The binder covers a surface of Endonuclease V from Trichosporonaceae that takes in a strand edge with exposed hydrophobic side chains, a neighbouring hollow lined with charges, and a loop running into a helix. An 88-residue minibinder, it meets this surface mainly with its first strand and its helix.

Target: MPDMTDTHTGPILAIDVQYVDDTGYAAAVLFDTWTASKPLHVFTHVEHNVAEYQPGQFYKRELPPVLALLAASPTPPAVVVIDGFVNLDAAGRPGLGQHLFDALGGKVPIVGVAKNPFRLHGEEGEPEEQGGPGAITRGSSVRPLYVTSAGMSQTTAEELVIGMHGQHRLPTMLKLVDQEARKASKRSAT

Starting design: MEDYDLELDIEPEREGGRVVAVNVTVRVRDGRRVTEYPYRYEPDPLGNPKLTLAPDVEIPPDLADAIKEALKDARDAIRDYLSRLRRR

Predicted starting complex, target first:
Amino acid sequence: MPDMTDTHTGPILAIDVQYVDDTGYAAAVLFDTWTASKPLHVFTHVEHNVAEYQPGQFYKRELPPVLALLAASPTPPAVVVIDGFVNLDAAGRPGLGQHLFDALGGKVPIVGVAKNPFRLHGEEGEPEEQGGPGAITRGSSVRPLYVTSAGMSQTTAEELVIGMHGQHRLPTMLKLVDQEARKASKRSAT
Amino acid sequence: MEDYDLELDIEPEREGGRVVAVNVTVRVRDGRRVTEYPYRYEPDPLGNPKLTLAPDVEIPPDLADAIKEALKDARDAIRDYLSRLRRR
């Protein structure tokens, strides 16, 4: 299986979506290298009337705004970074990132970066391990980030995220996309 | 507004061995203090499932965004778990 091993592979598109009721406020930040301190392009999309949750099709609500941002990107990204998980647990249960990878034909690596752990109880009601493998630390923070990937080895994804610009837990470009999604959701609130 | 220390604990609520709801507890650590914010998922009649904060629980305004973000990070796991509930 081919992996990306070059730390300068670009361009990268970071995506974040904020939901208010049935509306998704999506933001994207395009940057040219993993260590970039400034974006090439910052853009948003508003997805109205997001689909109702359907059994076995939970990605139907979340995938359309992400695909819209990808279609609007001025340059096709070599890698997409999402706020969330590609894999939900060690057993490989698919999250949004895996569904995105599949929707793109398995041709674009996906890296998921999440800030908060969770425990999912199993069938017996016992606590399970934290969601997603790939805890990493950045800067002076003792609280990890949680990295998952598709189309890229776990080790490579972790190293790339560790090396992203910034002195804080959350890389500069990921903080920017989070801020832009939050701004979009608050500006449009009625 | 800063990096709060949050964890989520997701577990089924059972009656007679059947799962009737999902409990999602957001645990927030602020220094030595740990505060829990219990959410409960139950489907509404229109099929639009939402997590509802327990009655009598107030969220300080400065934590609202951080809790929303934590629930967002876990949303795929919550939805996967919910889809397993629907098998009954």

All structures here are computed, and each outcome is inferred from a model's assessment of the interface, not from measurement. Substitutions always refer to the binder.

## Round 1: D80Y

Mutant D80Y is predicted to preserve target binding. In the binder's helix, Asp80 forms a salt bridge with target Arg93 and rests against Leu88. Tyrosine instead hydrogen-bonds and packs with Arg93, while binder Arg84 finds a salt bridge with target Glu123. These exchanges may cancel out. The starting design remains the running best.

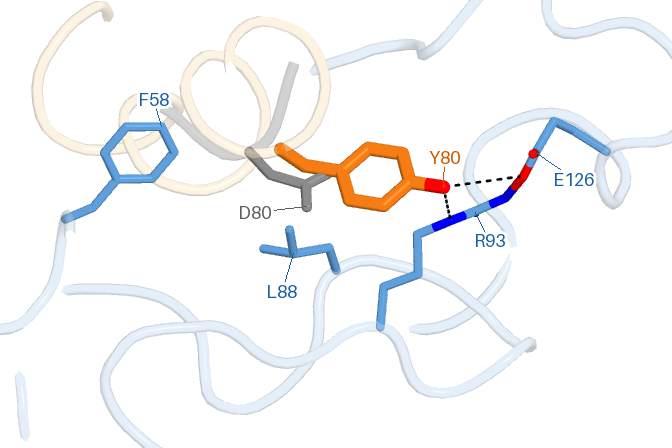
D80Y near target Leu88 and Arg93, with the old side chain gray, the new one orange and target residues blue. The close-ups each come from a single predicted structure, whose polar contacts are dashed; the text follows the consensus of the predictions, so the two can differ.

## Round 2: E69D

Variant E69D likely binds more tightly than the running best, according to the prediction. Helix residue Glu69 pairs with target Arg182 but lies near the like charges of Asp83 and Asp178. The shorter aspartate pairs with target Lys115 instead and clears Asp83, which probably eases repulsion, although Asp178 stays close. E69D is carried forward.

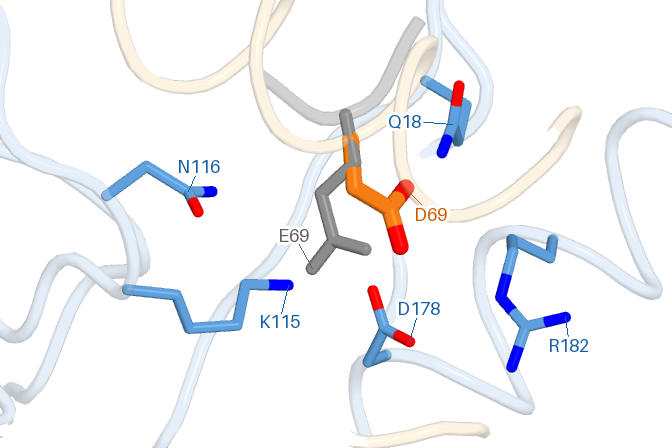
E69D among target Lys115, Asp178 and Arg182.

## Round 3: E11T, Y81L, R84Q

The modelled interaction of this variant keeps the strength of the running best. On the binder's strand, Thr11 lies against target His121 as glutamate does. In the helix, Leu81 retains the packing on target Leu120 but lacks tyrosine's hydrogen bond to the His121 backbone, and Gln84 removes a positive charge near target Arg93. Small gains and losses may balance; none of the three is kept.

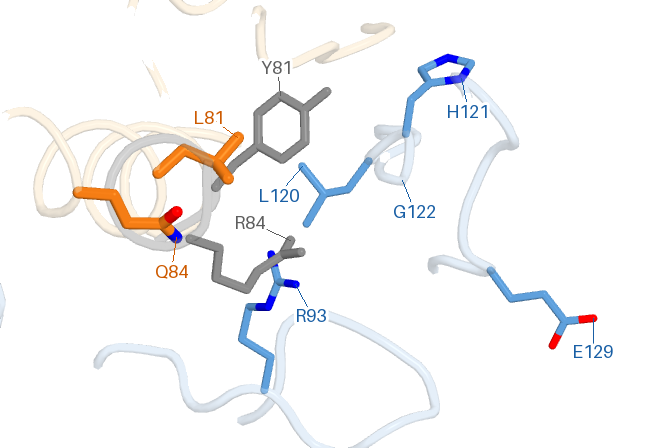
Y81L and R84Q near target Arg93, Leu120 and His121.

## Round 4: D73K, D80Y, L85Y

With these helix substitutions in place, the binder is predicted to underperform the running best. Lys73 turns a like-charge approach to target Asp83 into a salt bridge, but Tyr80 gives up the one with Arg93. Position 85 makes no lasting contact either way. Binder Ala70 and Asp76 also lose their packing on target Asn116 and Phe58, respectively. The cost cannot be assigned to one substitution, and the set is dropped.

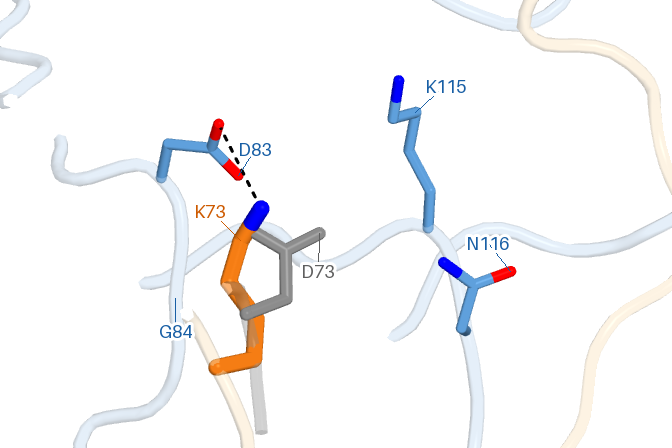
D73K beside target Asp83, Gly84 and Lys115.

## Round 5: D80Y

Mutant D80Y, now on the Asp69 background, shows diminished binding in the model. Tyrosine only packs against target Arg93, without the hydrogen bond or the extra Arg84 salt bridge of round 1. The lost charge pair therefore seems to go uncompensated. Asp80 stays.

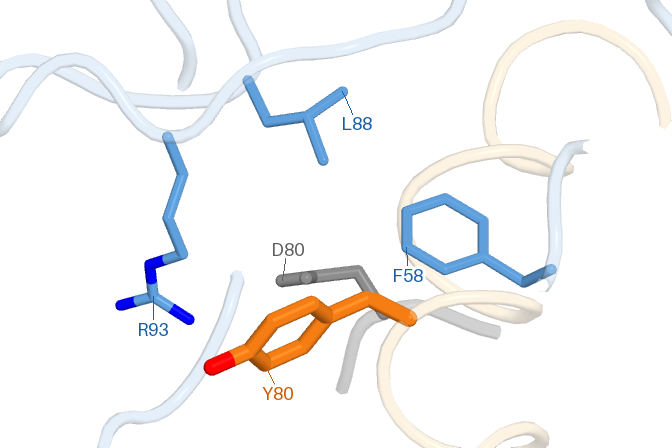
D80Y with target Phe58, Leu88 and Arg93.

## Round 6: L8H, R14E, D73N

This variant is expected to bind far more loosely than the running best, and the model cannot place it reliably. In the running best, binder Leu8 pairs its backbone with target Pro117 and Arg119 and packs on Phe118, Arg14 pairs with target Glu123, and Asp73 sits near target Asp83. A polar histidine against Phe118 or the charge reversal facing Glu123 could be responsible, but neither is tested alone. All three are discarded.

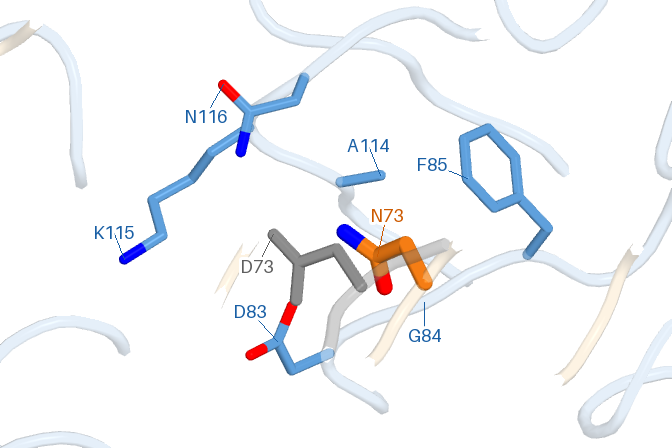
D73N near target Asp83, Lys115 and Asn116.

## Round 7: L6E

The predicted interaction of the L6E variant loses a great deal of strength against the running best, with no dependable binding position. Leu6, on the binder's first strand, makes only a backbone hydrogen bond to target Arg143, so its contacts do not explain the loss. Perhaps the leucine supports the binder's own fold. It stays.

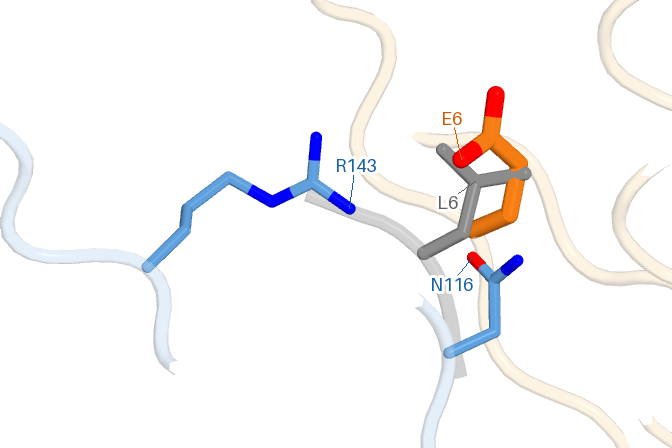
L6E near target Asn116 and Arg143.

## Round 8: P49V

With P49V in place, the binder matches the running best in the prediction. Pro49, in a binder loop, has no persistent target contact here. Valine, which unlike proline has a backbone NH, makes a backbone hydrogen bond with target Tyr53 and packs against it. The added contacts bring no evident benefit, and proline is retained.

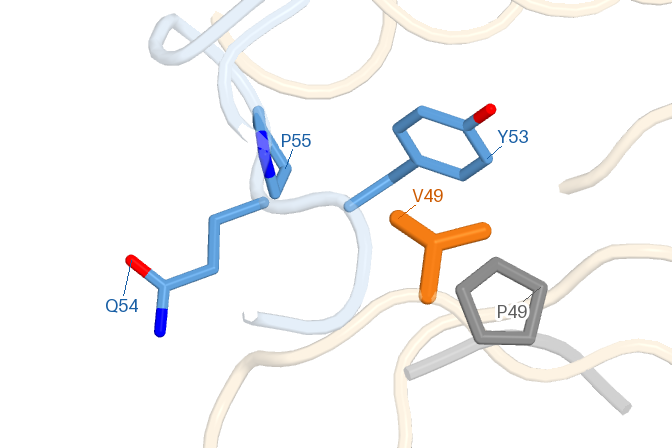
P49V beside target Tyr53, Gln54 and Pro55.

## Round 9: L6F

Mutant L6F has diminished predicted binding. The backbone hydrogen bond to target Arg143 disappears, the ring merely grazes Asn116 and Pro117, and neighbouring binder Glu7 comes away from Pro117. The bulkier side chain may unsettle this end of the strand, so it is not adopted.

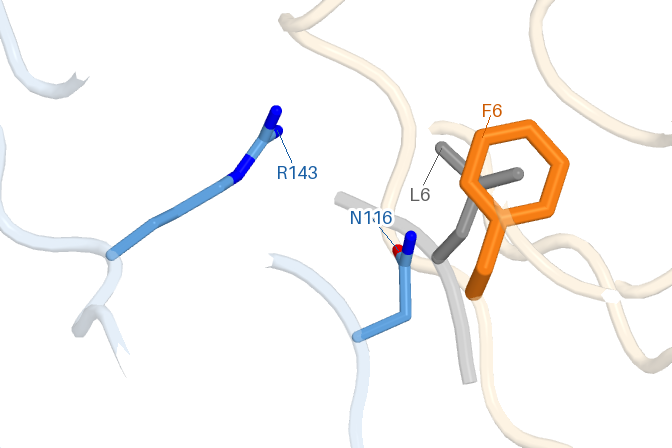
L6F with target Asn116 and Arg143.

## Round 10: L6I, E11V, R84L

This variant is likely on par with the running best in computed binding. Ile6 also loses the bond to target Arg143, suggesting that this bond is dispensable and that a leucine-sized aliphatic side chain matters more. Val11 maintains the contact with target His121, and Leu84 removes the charge near Arg93 without forming a stable contact. The running best is unchanged.

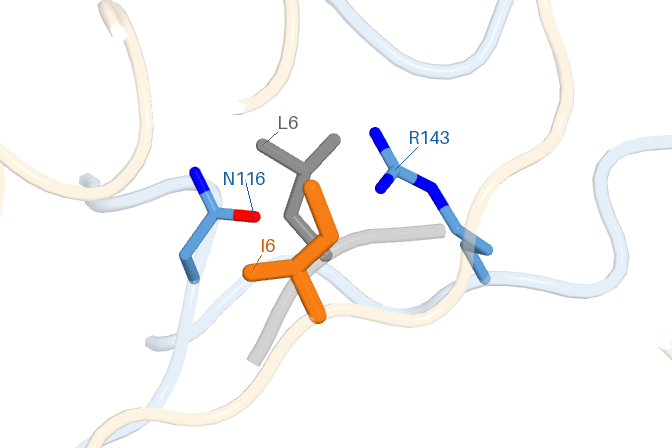
L6I near target Asn116 and Arg143.

## Round 11: D65E

The interaction made by the D65E variant is predicted to keep the strength of the running best. Helix residue Asp65 forms salt bridges with target Arg182 and Lys186, whereas glutamate holds only Arg182. Either acid appears adequate beside this basic patch. Asp65 remains.

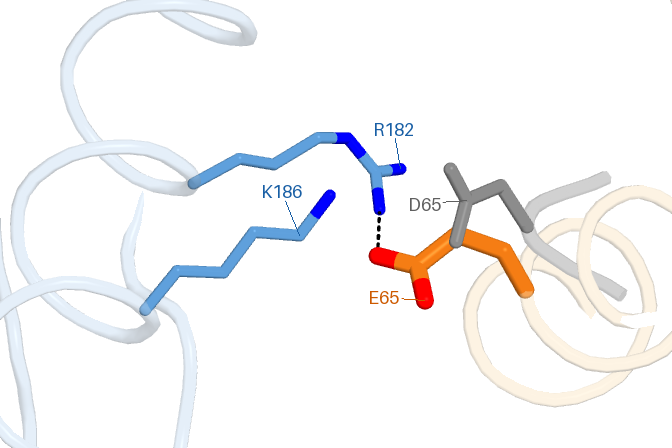
D65E facing target Arg182 and Lys186.

## Round 12: E7L, R18E, R84L

With these substitutions in place, the binder is predicted to outperform the running best. On the first strand, Glu7 touches target Pro117 and forms a salt bridge with Arg119. Leucine trades that bridge for broader packing over Pro117, Phe118, Arg119 and Glu129. Neither Glu18, on the second strand, nor Leu84 holds a target contact, though Leu84 again removes the charge near Arg93. The new packing is a plausible cause, but no variant isolates it. All three are carried forward.

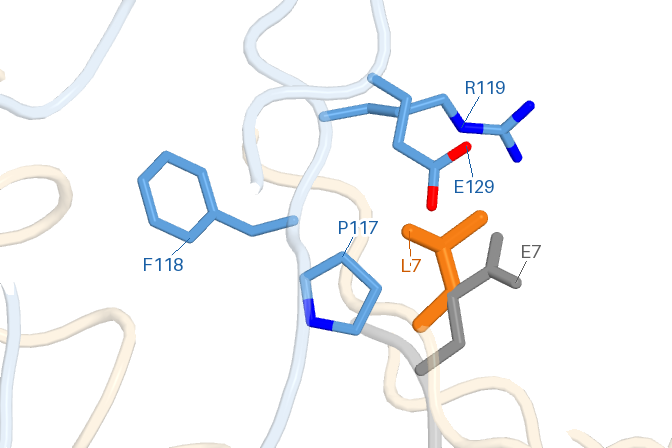
E7L against target Pro117, Phe118, Arg119 and Glu129.

## Round 13: I10T

Mutant I10T shows sharply diminished binding in the prediction, and its placement on the target becomes uncertain. Binder Ile10 packs on target Phe118 and Leu120 while its backbone pairs with Arg119 and His121. Threonine is similarly branched but smaller and polar, so it probably covers this hydrophobic patch poorly. Ile10 stays.

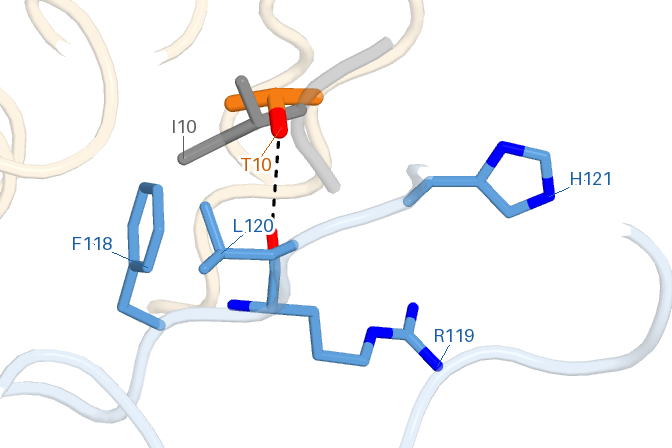
I10T beside target Phe118 and Leu120.

## Round 14: L7N, A77V, R79H

This variant is modelled as a much looser binder than the running best. Asn7 keeps only the Pro117 part of leucine's packing. In the helix, Val77 extends alanine's contact with target Phe118 to Leu88 and Leu120, possibly crowding the site. His79 touches only target Tyr53, giving up arginine's packing on Phe58 and salt bridge with Glu62. Any of these could contribute, and none is kept.

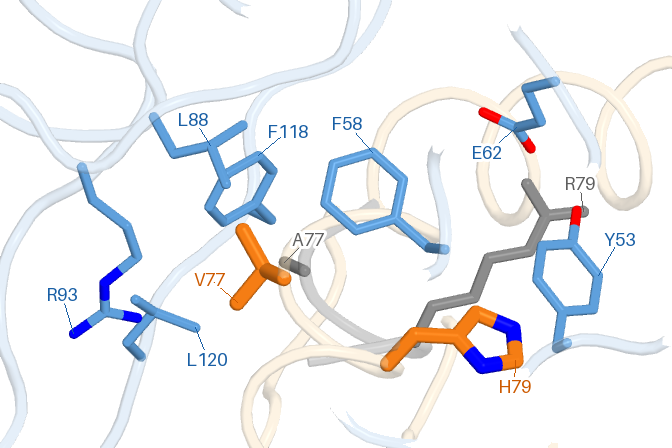
R79H and A77V near target Tyr53, Phe58, Glu62 and Phe118.

## Round 15: A70L

The computed interaction of the A70L variant falls far below that of the running best. Both side chains pack from the helix onto target Asn116, but with leucine, binder Leu8 loses its backbone hydrogen bond to target Pro117. The extra bulk may wedge the strands apart. Ala70 stays.

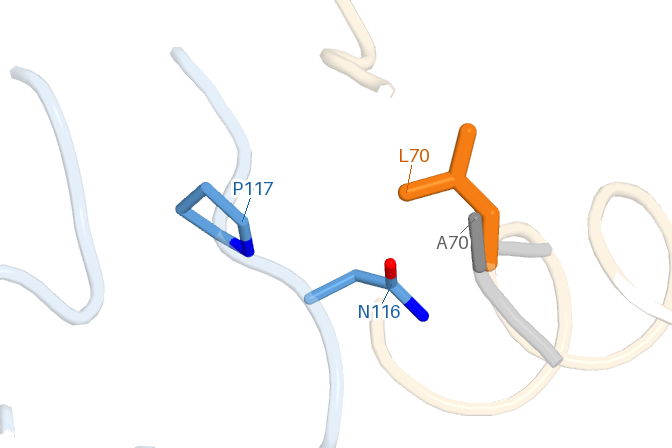
A70L against target Asn116 and Pro117.

## Round 16: R79D

With R79D in place, the binder outperforms the running best in the model. Arg79 pairs with target Glu62 but also lies near the positive Arg61. Aspartate gives up both, hydrogen-bonds to target Tyr53 and the backbone of Gly56, Gln57 and Phe58, and packs along this loop. A short carboxylate suits backbone NH groups, and histidine in round 14 makes no such bonds, so this fit probably explains the gain. R79D is carried forward.

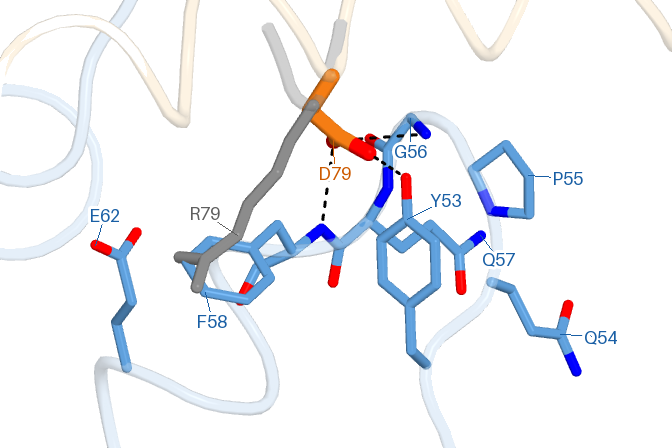
R79D at the target segment from Tyr53 to Phe58, with Glu62 nearby.

## What the target asks of a binder

The best design overall carries E7L, R18E, E69D, R79D and R84L, and is predicted to bind far better than the start.

Final design: MEDYDLLLDIEPEREGGEVVAVNVTVRVRDGRRVTEYPYRYEPDPLGNPKLTLAPDVEIPPDLADAIKDALKDARDAIDDYLSLLRRR

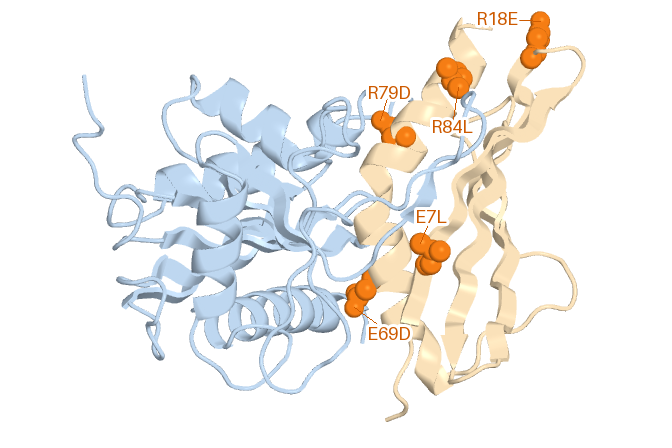
The final complex, with the target pale blue, the binder pale orange and side chains that differ from the start as orange spheres.

The predictions favor a binder strand that pairs with the target backbone from Pro117 to His121, with hydrophobic side chains at positions 7, 8 and 10 covering Phe118 and its neighbours. The evidence is most direct for Ile10. Binder position 6 seems to suit leucine or isoleucine, while 11, 49 and 84 tolerate variety.

Along the binder's helix, they favor a small Ala70 against target Asn116 and short acids: Asp69 by Lys115 and Arg182, Asp79 against the Gly56 to Phe58 backbone, and Asp80 by Arg93. Binder Lys72, never varied, pairs with target Asp16 and Asp83. The changes to avoid, on these predictions, are a polar residue at 10, an acid or aromatic ring at 6, added bulk at 70, and an uncompensated loss of the salt bridge at 80.